# Side-chain replacements in a minibinder for a cyclic nucleotide-binding domain-containing protein

The target, a cyclic nucleotide-binding domain-containing protein from Chromatiales (possibly a single domain of it): MENAENMKTLALMGDGESYRDTLCSMIESVPMFSDLSRPEVQLLAGYVRAYEAKKDAVIFKEGDKGMFMCIVSTGRVNILKEGQDREQKRVATVRPGKSLGEMSLLDELPYSATAVAQEDAELLLLTRMNFERLSSEQPELCNALMRQIARLMSLRLRQTTGVLLDYLSGDK

The starting binder, 65 residues long: SEKKELAIVLAFYFVFDGDWKYLAEQAKKVLEENGNEEYLKIIEEIEEKGDEDKLIEALREMIRQ

Co-folded model of the target and the binder:
């Protein structure tokens, strides 16, 4: 069951057969899904939904239970974290093609940051419930998706570790 | 410090797979606040050319400094 309170600021863009072609086109435009065949895109379309977030809409909040991940199809999303002074600080802006909230979907820990639409945005959402359905009903597709997410996380970790080493090397 | 602030900005960029234009904006803010006009001009030139890879390398060199 989706958590309706976490999605109050998001509007479903469409559903049913008449929207399916649009949804498939959105999926095909996402780099993470670029290796999927047309049949695989059709299958994935049964598990993801397209939502609109108006400018300044809160997509999810740091500390909230991770009930979905999303991918930015259009627009930009600001990433905020609460600092030691309890003020929200923008730590990044995310552009189309990038994923949000995937860690919380996978490890079941709270969202690590707040995501807010910088401008009107279109998002592809994969809820926890539909992720579980995907895993059980389409295990090979789910495995392919998990591999892509793991590659992304591995790259982020390597890049971040490199920055830490640069800083430590400069201080010696 | 300038080096520490640049490292934090670049680390968040990698952690969240962020937009390089925002990275450039944040880096320039750090450099402006620290009065480092030489580095600021370097970042501005790279930003004008739109070269994300060079932006990252320049920031890493400034951090390793």
């Amino acid at each position: 069951m989706e958590n309706a309170e976490n999605m109050k600021t998001l509007a479903l863009m469409g559903d049913g057969e008449s929207y399916r072609d649009t949804l498939c086109s959105m999926i095909e435009s996402v780099p993470m899904f670029s290796d999927l065949s047309r049949p695989e895109v059709q299958l994935l379309a049964g598990y993801v939904r397209a939502y609109e977030a108006k400018k300044d809409a809160v997509i999810f909040k740091e500390g909230d239970k991770g009930m979905f991940m999303c991918i930015v199809s259009t627009g930009r999303v600001n990433i905020l974290k609460e600092g030691q002074d309890r003020e929200q600080k923008r730590v990044a802006t995310v552009r189309p093609g990038k994923s949000l909230g995937e860690m919380s979907l996978l490890d079941e820990l709270p969202y690590s940051a707040t995501a807010v639409a910088q401008e009107d945005a279109e998002l592809l959402l994969l809820t926890r419930m539909n992720f579980e359905r995907l895993s059980s009903e389409q295990p090979e597709l789910c495995n392919a998706l998990m591999r892509q997410i793991a590659r992304l996380m591995s790259l982020r970790l390597r890049q971040t570790t490199g920055v830490l080493l640069d800083y430590l090397s400069g201080d010696k | 410090s300038e080096k520490k602030e640049l490292a934090i900005v670049l680390a968040f960029y990698f952690v969240f797979d962020g937009d390089w234009k925002y990275l450039a904006e944040q880096a320039k803010k750090v450099l402006e606040e620290n009065g480092n006009e030489e580095y600021l001009k370097i970042i501005e030139e790279i930003e004008e050319k739109g070269d994300e890879d060079k932006l990252i390398e320049a920031l890493r060199e400034m951090i390793r400094q």

The site had two parts. A target helix carrying Q159, T160, V163, D166 and Y167 met the binder's first and fourth helices. Target strands carrying I79, K81 and R90 to T93 met the end of the binder's first helix, the following loop and the second helix, with the target's basic R76, R95 and K98 near that loop.

All structures and binding effects described here were computed, not measured, and remain predictions however reasonable they seem. Each variant was made from, and compared with, the best design so far, called the working design. Replacements were always in the binder, and residues numbered above 65 belong to the target.

## 1. F to Y at position 14 and Y to R at position 39

F14, in the first helix, rested against target Q159 and V163, while Y39, in the third, had no lasting contact with the target. Together the replacements were predicted to be neutral, and neither was kept. Y14 touched the same two residues and R39 stayed out of the interface, which probably explains the lack of change.

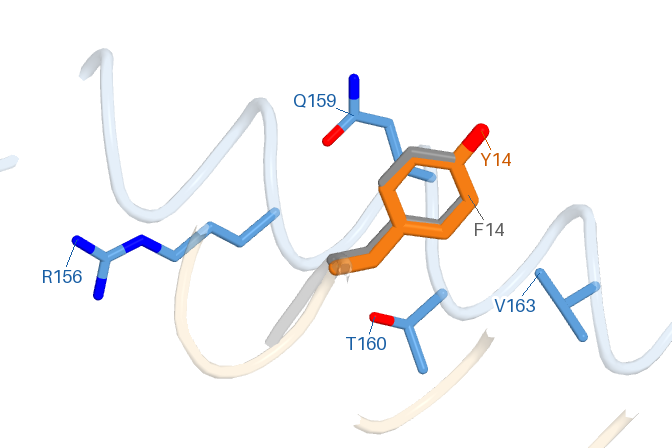
F to Y at position 14, with the old side chain gray, the new one orange, and target R156, Q159, T160 and V163 blue. Each close-up shows one of several predicted models, with close polar atoms joined by dashes; the description keeps to bonds found in a majority of the models.

## 2. F to Y at position 14

Here only F14, the ring against target Q159 and V163, was replaced. The change was predicted to be harmless but brought no gain, so the working design stood. Tyrosine retained both contacts, suggesting that its hydroxyl found room but no useful role.

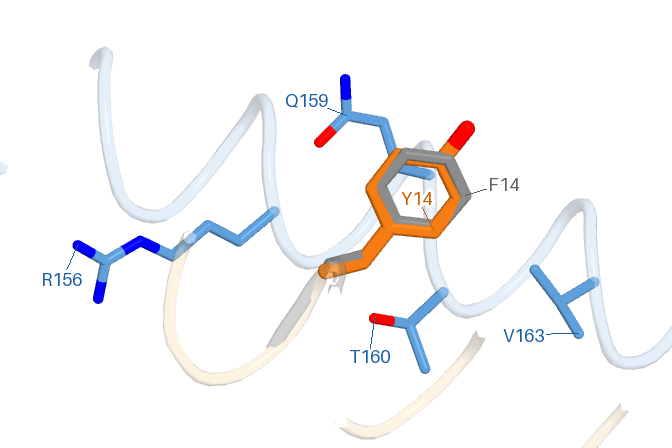
F to Y at position 14, beside target R156, Q159, T160 and V163.

## 3. R to N at position 64

R64, in the fourth helix, lay against target D166 and formed a salt bridge with it. Asparagine was predicted to be deleterious and was dropped. It still touched D166, but an uncharged amide cannot form a salt bridge, and that loss was the likely cost.

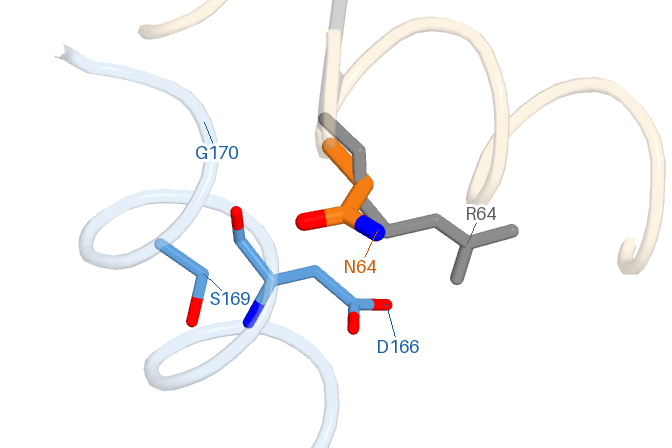
R to N at position 64, near target D166, S169 and G170.

## 4. K to I at position 4

K4, early in the first helix, leaned on target Y167. The replacement was predicted to be harmful, and lysine stayed. I4 also reached Y167, but binder A7 lost its contact with that residue. A stiff, branched side chain may have accommodated the tyrosine less well than a flexible one.

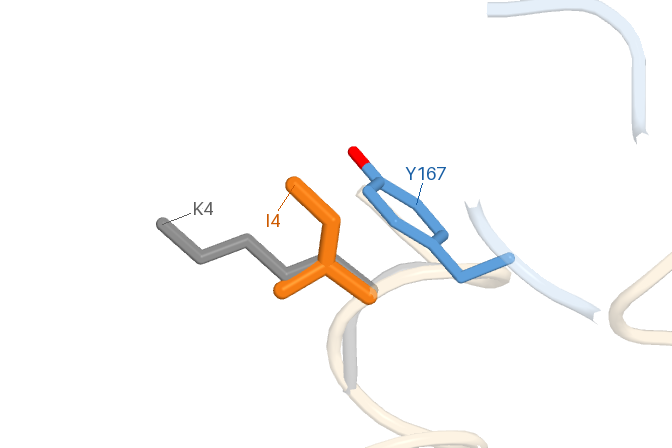
K to I at position 4, beside target Y167.

## 5. K to R at position 3

K3, in the first helix, touched target Y167, hydrogen-bonded to the backbone of G170 and formed a salt bridge with D171. Arginine was predicted to be beneficial and entered the working design. R3 lay against Y167 and G170 and hydrogen-bonded to the backbone of Y167, without the salt bridge. Its broad guanidinium group may suit the exposed carbonyls at the end of the target helix well enough to outweigh a lost charge pair.

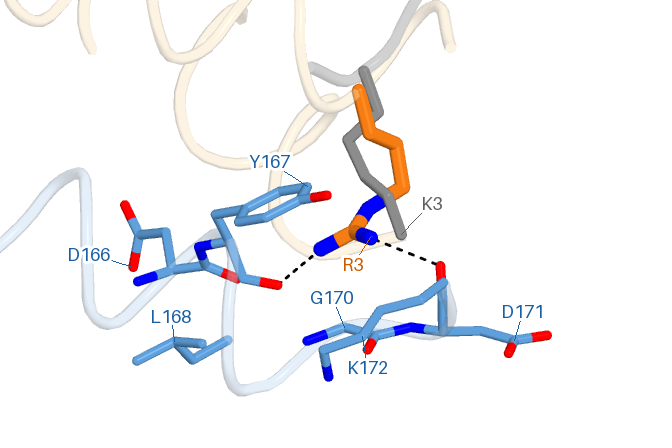
K to R at position 3, near target Y167, G170 and D171.

## 6. A to I at position 7

The methyl group of A7, in the first helix, sat against target Y167. Isoleucine was predicted to be strongly deleterious and was not kept. I7 reached V163 and L164 as well as Y167, and binder D17 gained a salt bridge with target R156. These added contacts do not explain the result, although crowding between closely spaced helices is one possibility.

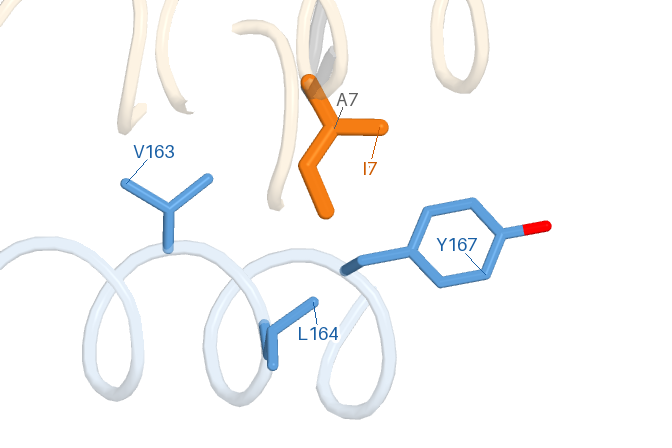
A to I at position 7, facing target V163, L164 and Y167.

## 7. K to I at position 4 and R to Q at position 64

K4 touched target Y167, and R64 paired with the charge of D166. This variant was predicted to be very harmful, leaving the working design unchanged. I4 met Y167, but binder A7 again lost that contact, while Q64 touched D166 with a hydrogen bond in place of the salt bridge. Both positions had been sensitive before, so both replacements may have contributed.

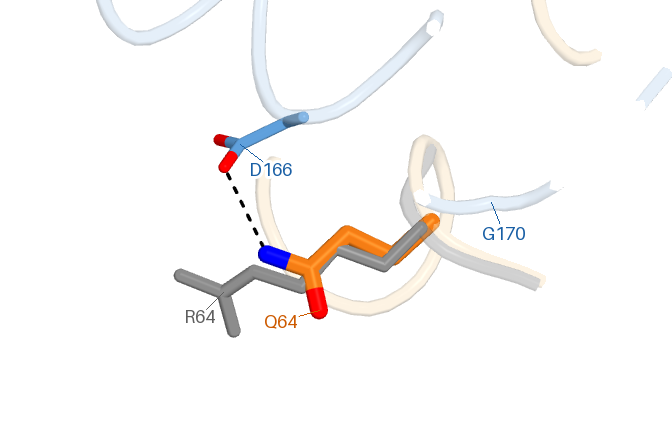
R to Q at position 64, near target D166 and G170.

## 8. E to Y at position 25

E25, in the second helix, had formed a salt bridge with target R90 at the start but only grazed it in the working design. The predicted effect was neutral, and glutamate remained. Y25 made no stable target contact, while binder Q26 gained a hydrogen bond to the backbone of R90. Position 25 appeared to be peripheral.

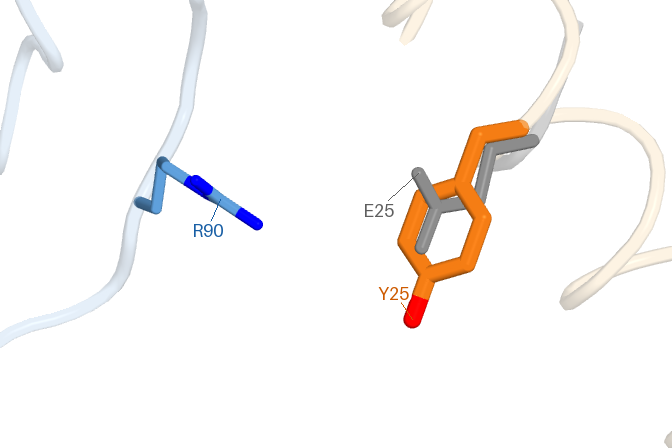
E to Y at position 25, near target R90.

## 9. F to L at position 12 and R to E at position 64

F12, in the first helix, rested on target V91, and R64 held its salt bridge with D166. The pair was predicted to be strongly deleterious and was discarded. L12 still met V91, whereas E64 put a negative charge against the negative D166. Binder D17 gained contact and a salt bridge with target R156. Repulsion at D166 would fit the earlier results at position 64, but the leucine's share was not isolated.

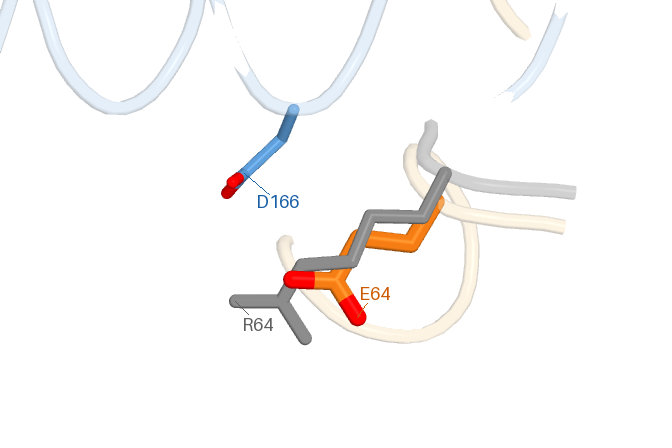
R to E at position 64, beside target D166.

## 10. F to L at position 14

F14 laid its ring across target Q159 and V163. Leucine was predicted to be harmful, so phenylalanine stayed. L14 kept both partners, and binder D17 and D19 gained contacts with target R156 and R95, respectively, which left no obvious cause. Since tyrosine had been tolerated, a flat ring may cover this stretch of helix better than a smaller, branched group.

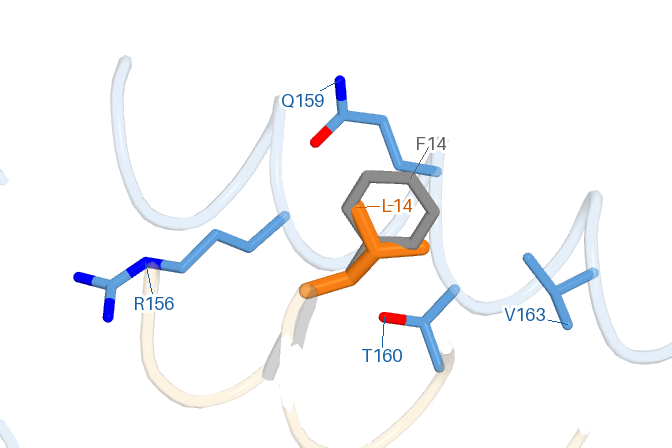
F to L at position 14, beside target R156, Q159, T160 and V163.

## 11. G to K at position 18

G18, in the loop after the first helix, only brushed target T93. Lysine was predicted to be highly deleterious and was set aside. K18 made just glancing contact with T93 and R95, while binder F16 lost V91 and binder D19 no longer nestled against T93. Glycine allows backbone shapes that other residues resist, so a side chain here may have distorted the loop.

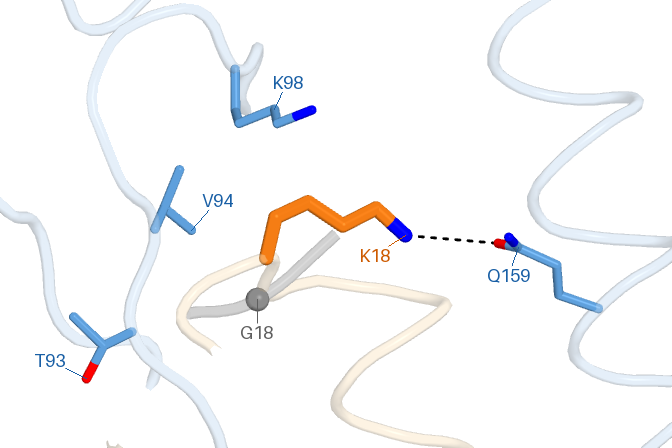
G to K at position 18, near target T93, V94, K98 and Q159.

## 12. A to S at position 11 and V to Q at position 15

In the first helix, A11 lightly touched target T160 and V163, and V15 sat against T160. The combination was predicted to be helpful, and both replacements joined the working design. S11 kept the faint contacts of alanine. Q15 no longer rested on T160, but its backbone hydrogen-bonded to target R156. Polar residues may suit this partly polar patch, though neither replacement could be credited alone.

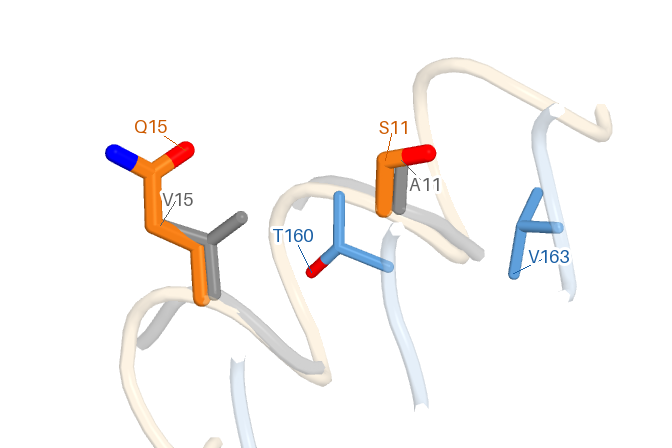
V to Q at position 15 and A to S at position 11, near target T160 and V163.

## 13. F to Y at position 16

F16, at the end of the first helix, occupied a hydrophobic patch formed by target I79, V91, A92 and A113. Tyrosine was predicted to be neutral and was not adopted. Y16 preserved those contacts and added a hydrogen bond to S112. That bond may only have repaid the cost of taking the hydroxyl out of water.

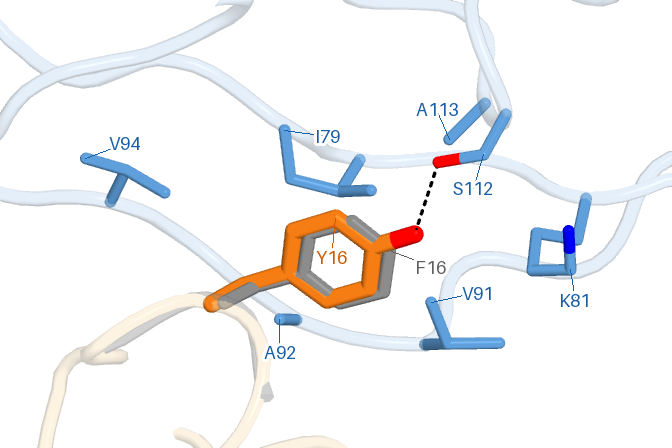
F to Y at position 16, among target I79, V91, A92, S112 and A113.

## 14. G to Q at position 18

In the working design, the loop residue G18 skimmed target T93 and R95. Glutamine was predicted to be very harmful, and glycine was retained. Q18 settled against A92, but binder F16 lost its contact with A113. A charged and an uncharged side chain had now both disturbed F16, pointing to loop shape or limited space as the likely problem.

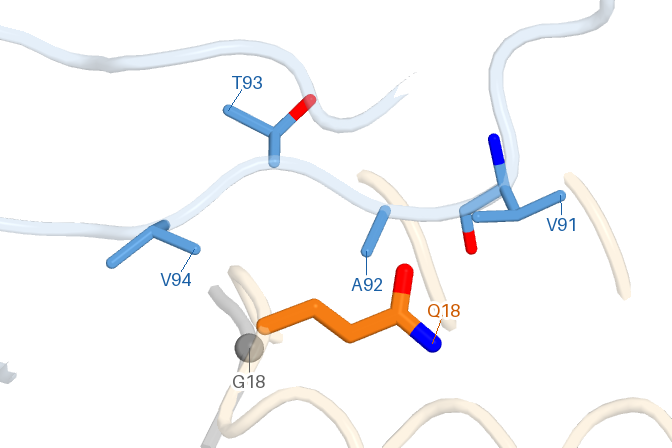
G to Q at position 18, beside target V91, A92, T93 and V94.

## 15. F to Q at position 12

F12 now touched both K81 and V91 on the target strands. Predicted to be beneficial, glutamine was carried into the working design. Q12 kept only the contact with V91, so no new bond accounted for the gain. A polar amide may be better suited than a large hydrophobic ring to a position near the charged K81.

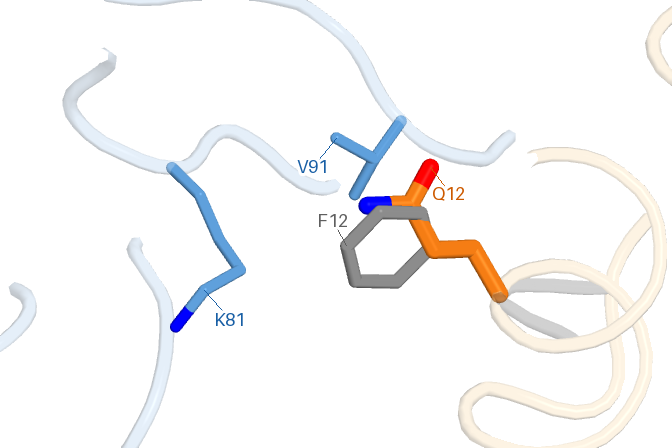
F to Q at position 12, near target K81 and V91.

## 16. F to Y at position 16

With Q12 in place, F16 touched target K81 as well as I79, V91, A92 and A113. Tyrosine was again predicted to be harmless without being helpful, and the working design stood. Y16 held the hydrophobic contacts but lacked both the K81 contact and the earlier bond to S112. The ring seemed to matter more than the hydroxyl.

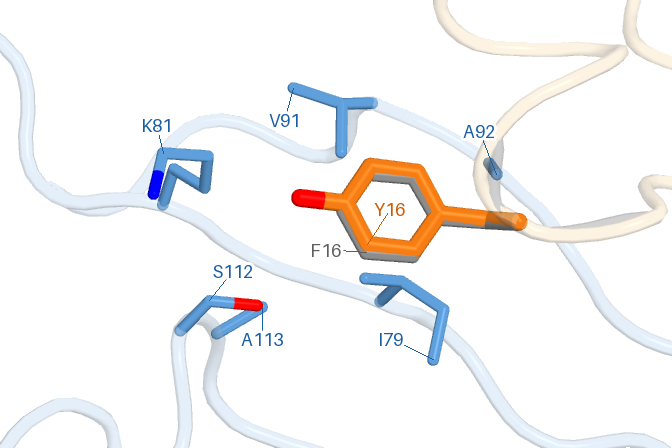
F to Y at position 16, among target I79, K81, V91, A92, S112 and A113.

## 17. R to V at position 60

R60, in the fourth helix, lay along target G162 and D166, hydrogen-bonding to the backbone of the former and forming a salt bridge with the latter. The replacement was predicted to be deleterious and was dropped. V60 merely touched D166. Valine has neither the reach nor the polar tip of arginine, which probably explains the loss.

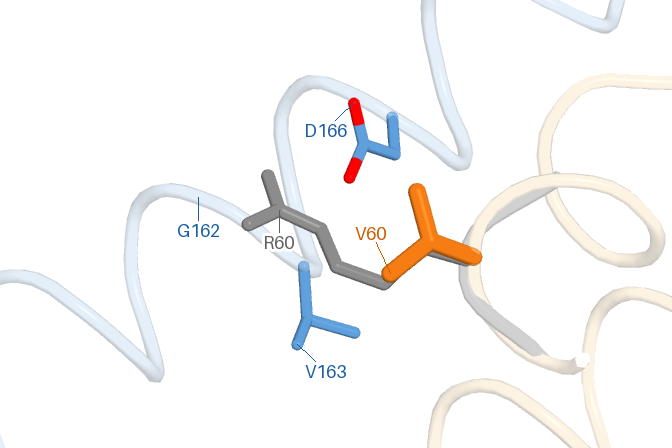
R to V at position 60, near target G162, V163 and D166.

## 18. L to Y at position 10

L10, in the first helix, made hydrophobic contact with target V163. Tyrosine was predicted to be severely harmful, so leucine remained. Y10 kept V163 and hydrogen-bonded to Q159, and binder R60 and I63 also came to touch V163. However, close contact was lost between binder F14 and V163, D19 and T93, and R60 and D166. The larger ring probably displaced its neighbours, costing more than a hydrogen bond could return.

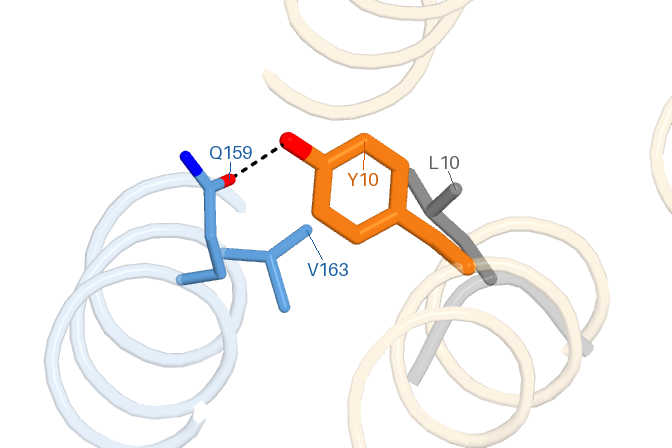
L to Y at position 10, beside target Q159 and V163.

## The resulting design

The best design was variant 15. It carried K to R at position 3, A to S at position 11, F to Q at position 12 and V to Q at position 15. It was predicted to bind far better than the starting design, and its interface was modelled with confidence.

Its sequence: SERKELAIVLSQYFQFDGDWKYLAEQAKKVLEENGNEEYLKIIEEIEEKGDEDKLIEALREMIRQ

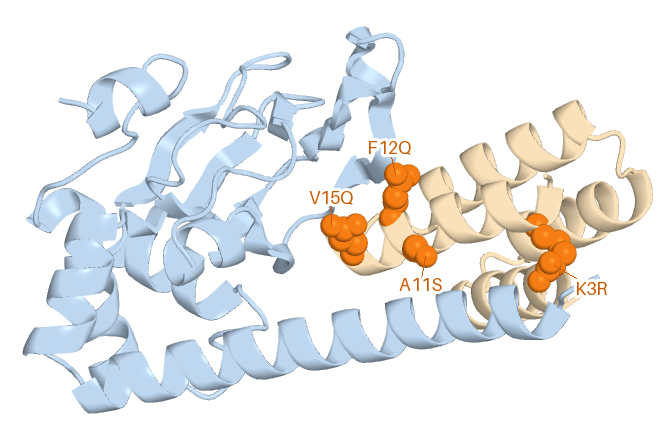
The whole final complex, with the target pale blue, the binder pale orange, and side chains that differ from the start as orange spheres.

## What this target wants from a binder

Along the target helix, the predictions favored a close fit: leucine at binder position 10 against V163, an aromatic ring at 14 across Q159 and V163, and a small alanine at 7 against Y167. Binder K4 and I63 also met Y167, and arginine was preferred to lysine at position 3, where it reached the target backbone. Arginines at 60 and 64 were favored opposite the acidic D166. Serine at 11 and glutamine at 15 were favored as a pair.

On the target strands, the predictions accepted phenylalanine or tyrosine at binder position 16 in the hydrophobic patch, and favored glutamine at 12 and glycine at 18. Binder D17 and D19 paired with target K98 and R76, and binder Y22 lay along R90 to T93, although these three positions were never varied.

The predictions argued against extra bulk at positions 7 and 10, a long side chain at 18, isoleucine at 4, loss of the ring at 14, and removal or reversal of the positive charges facing target D166. Added contacts alone were a poor guide to predicted binding, especially when they came at the expense of existing ones.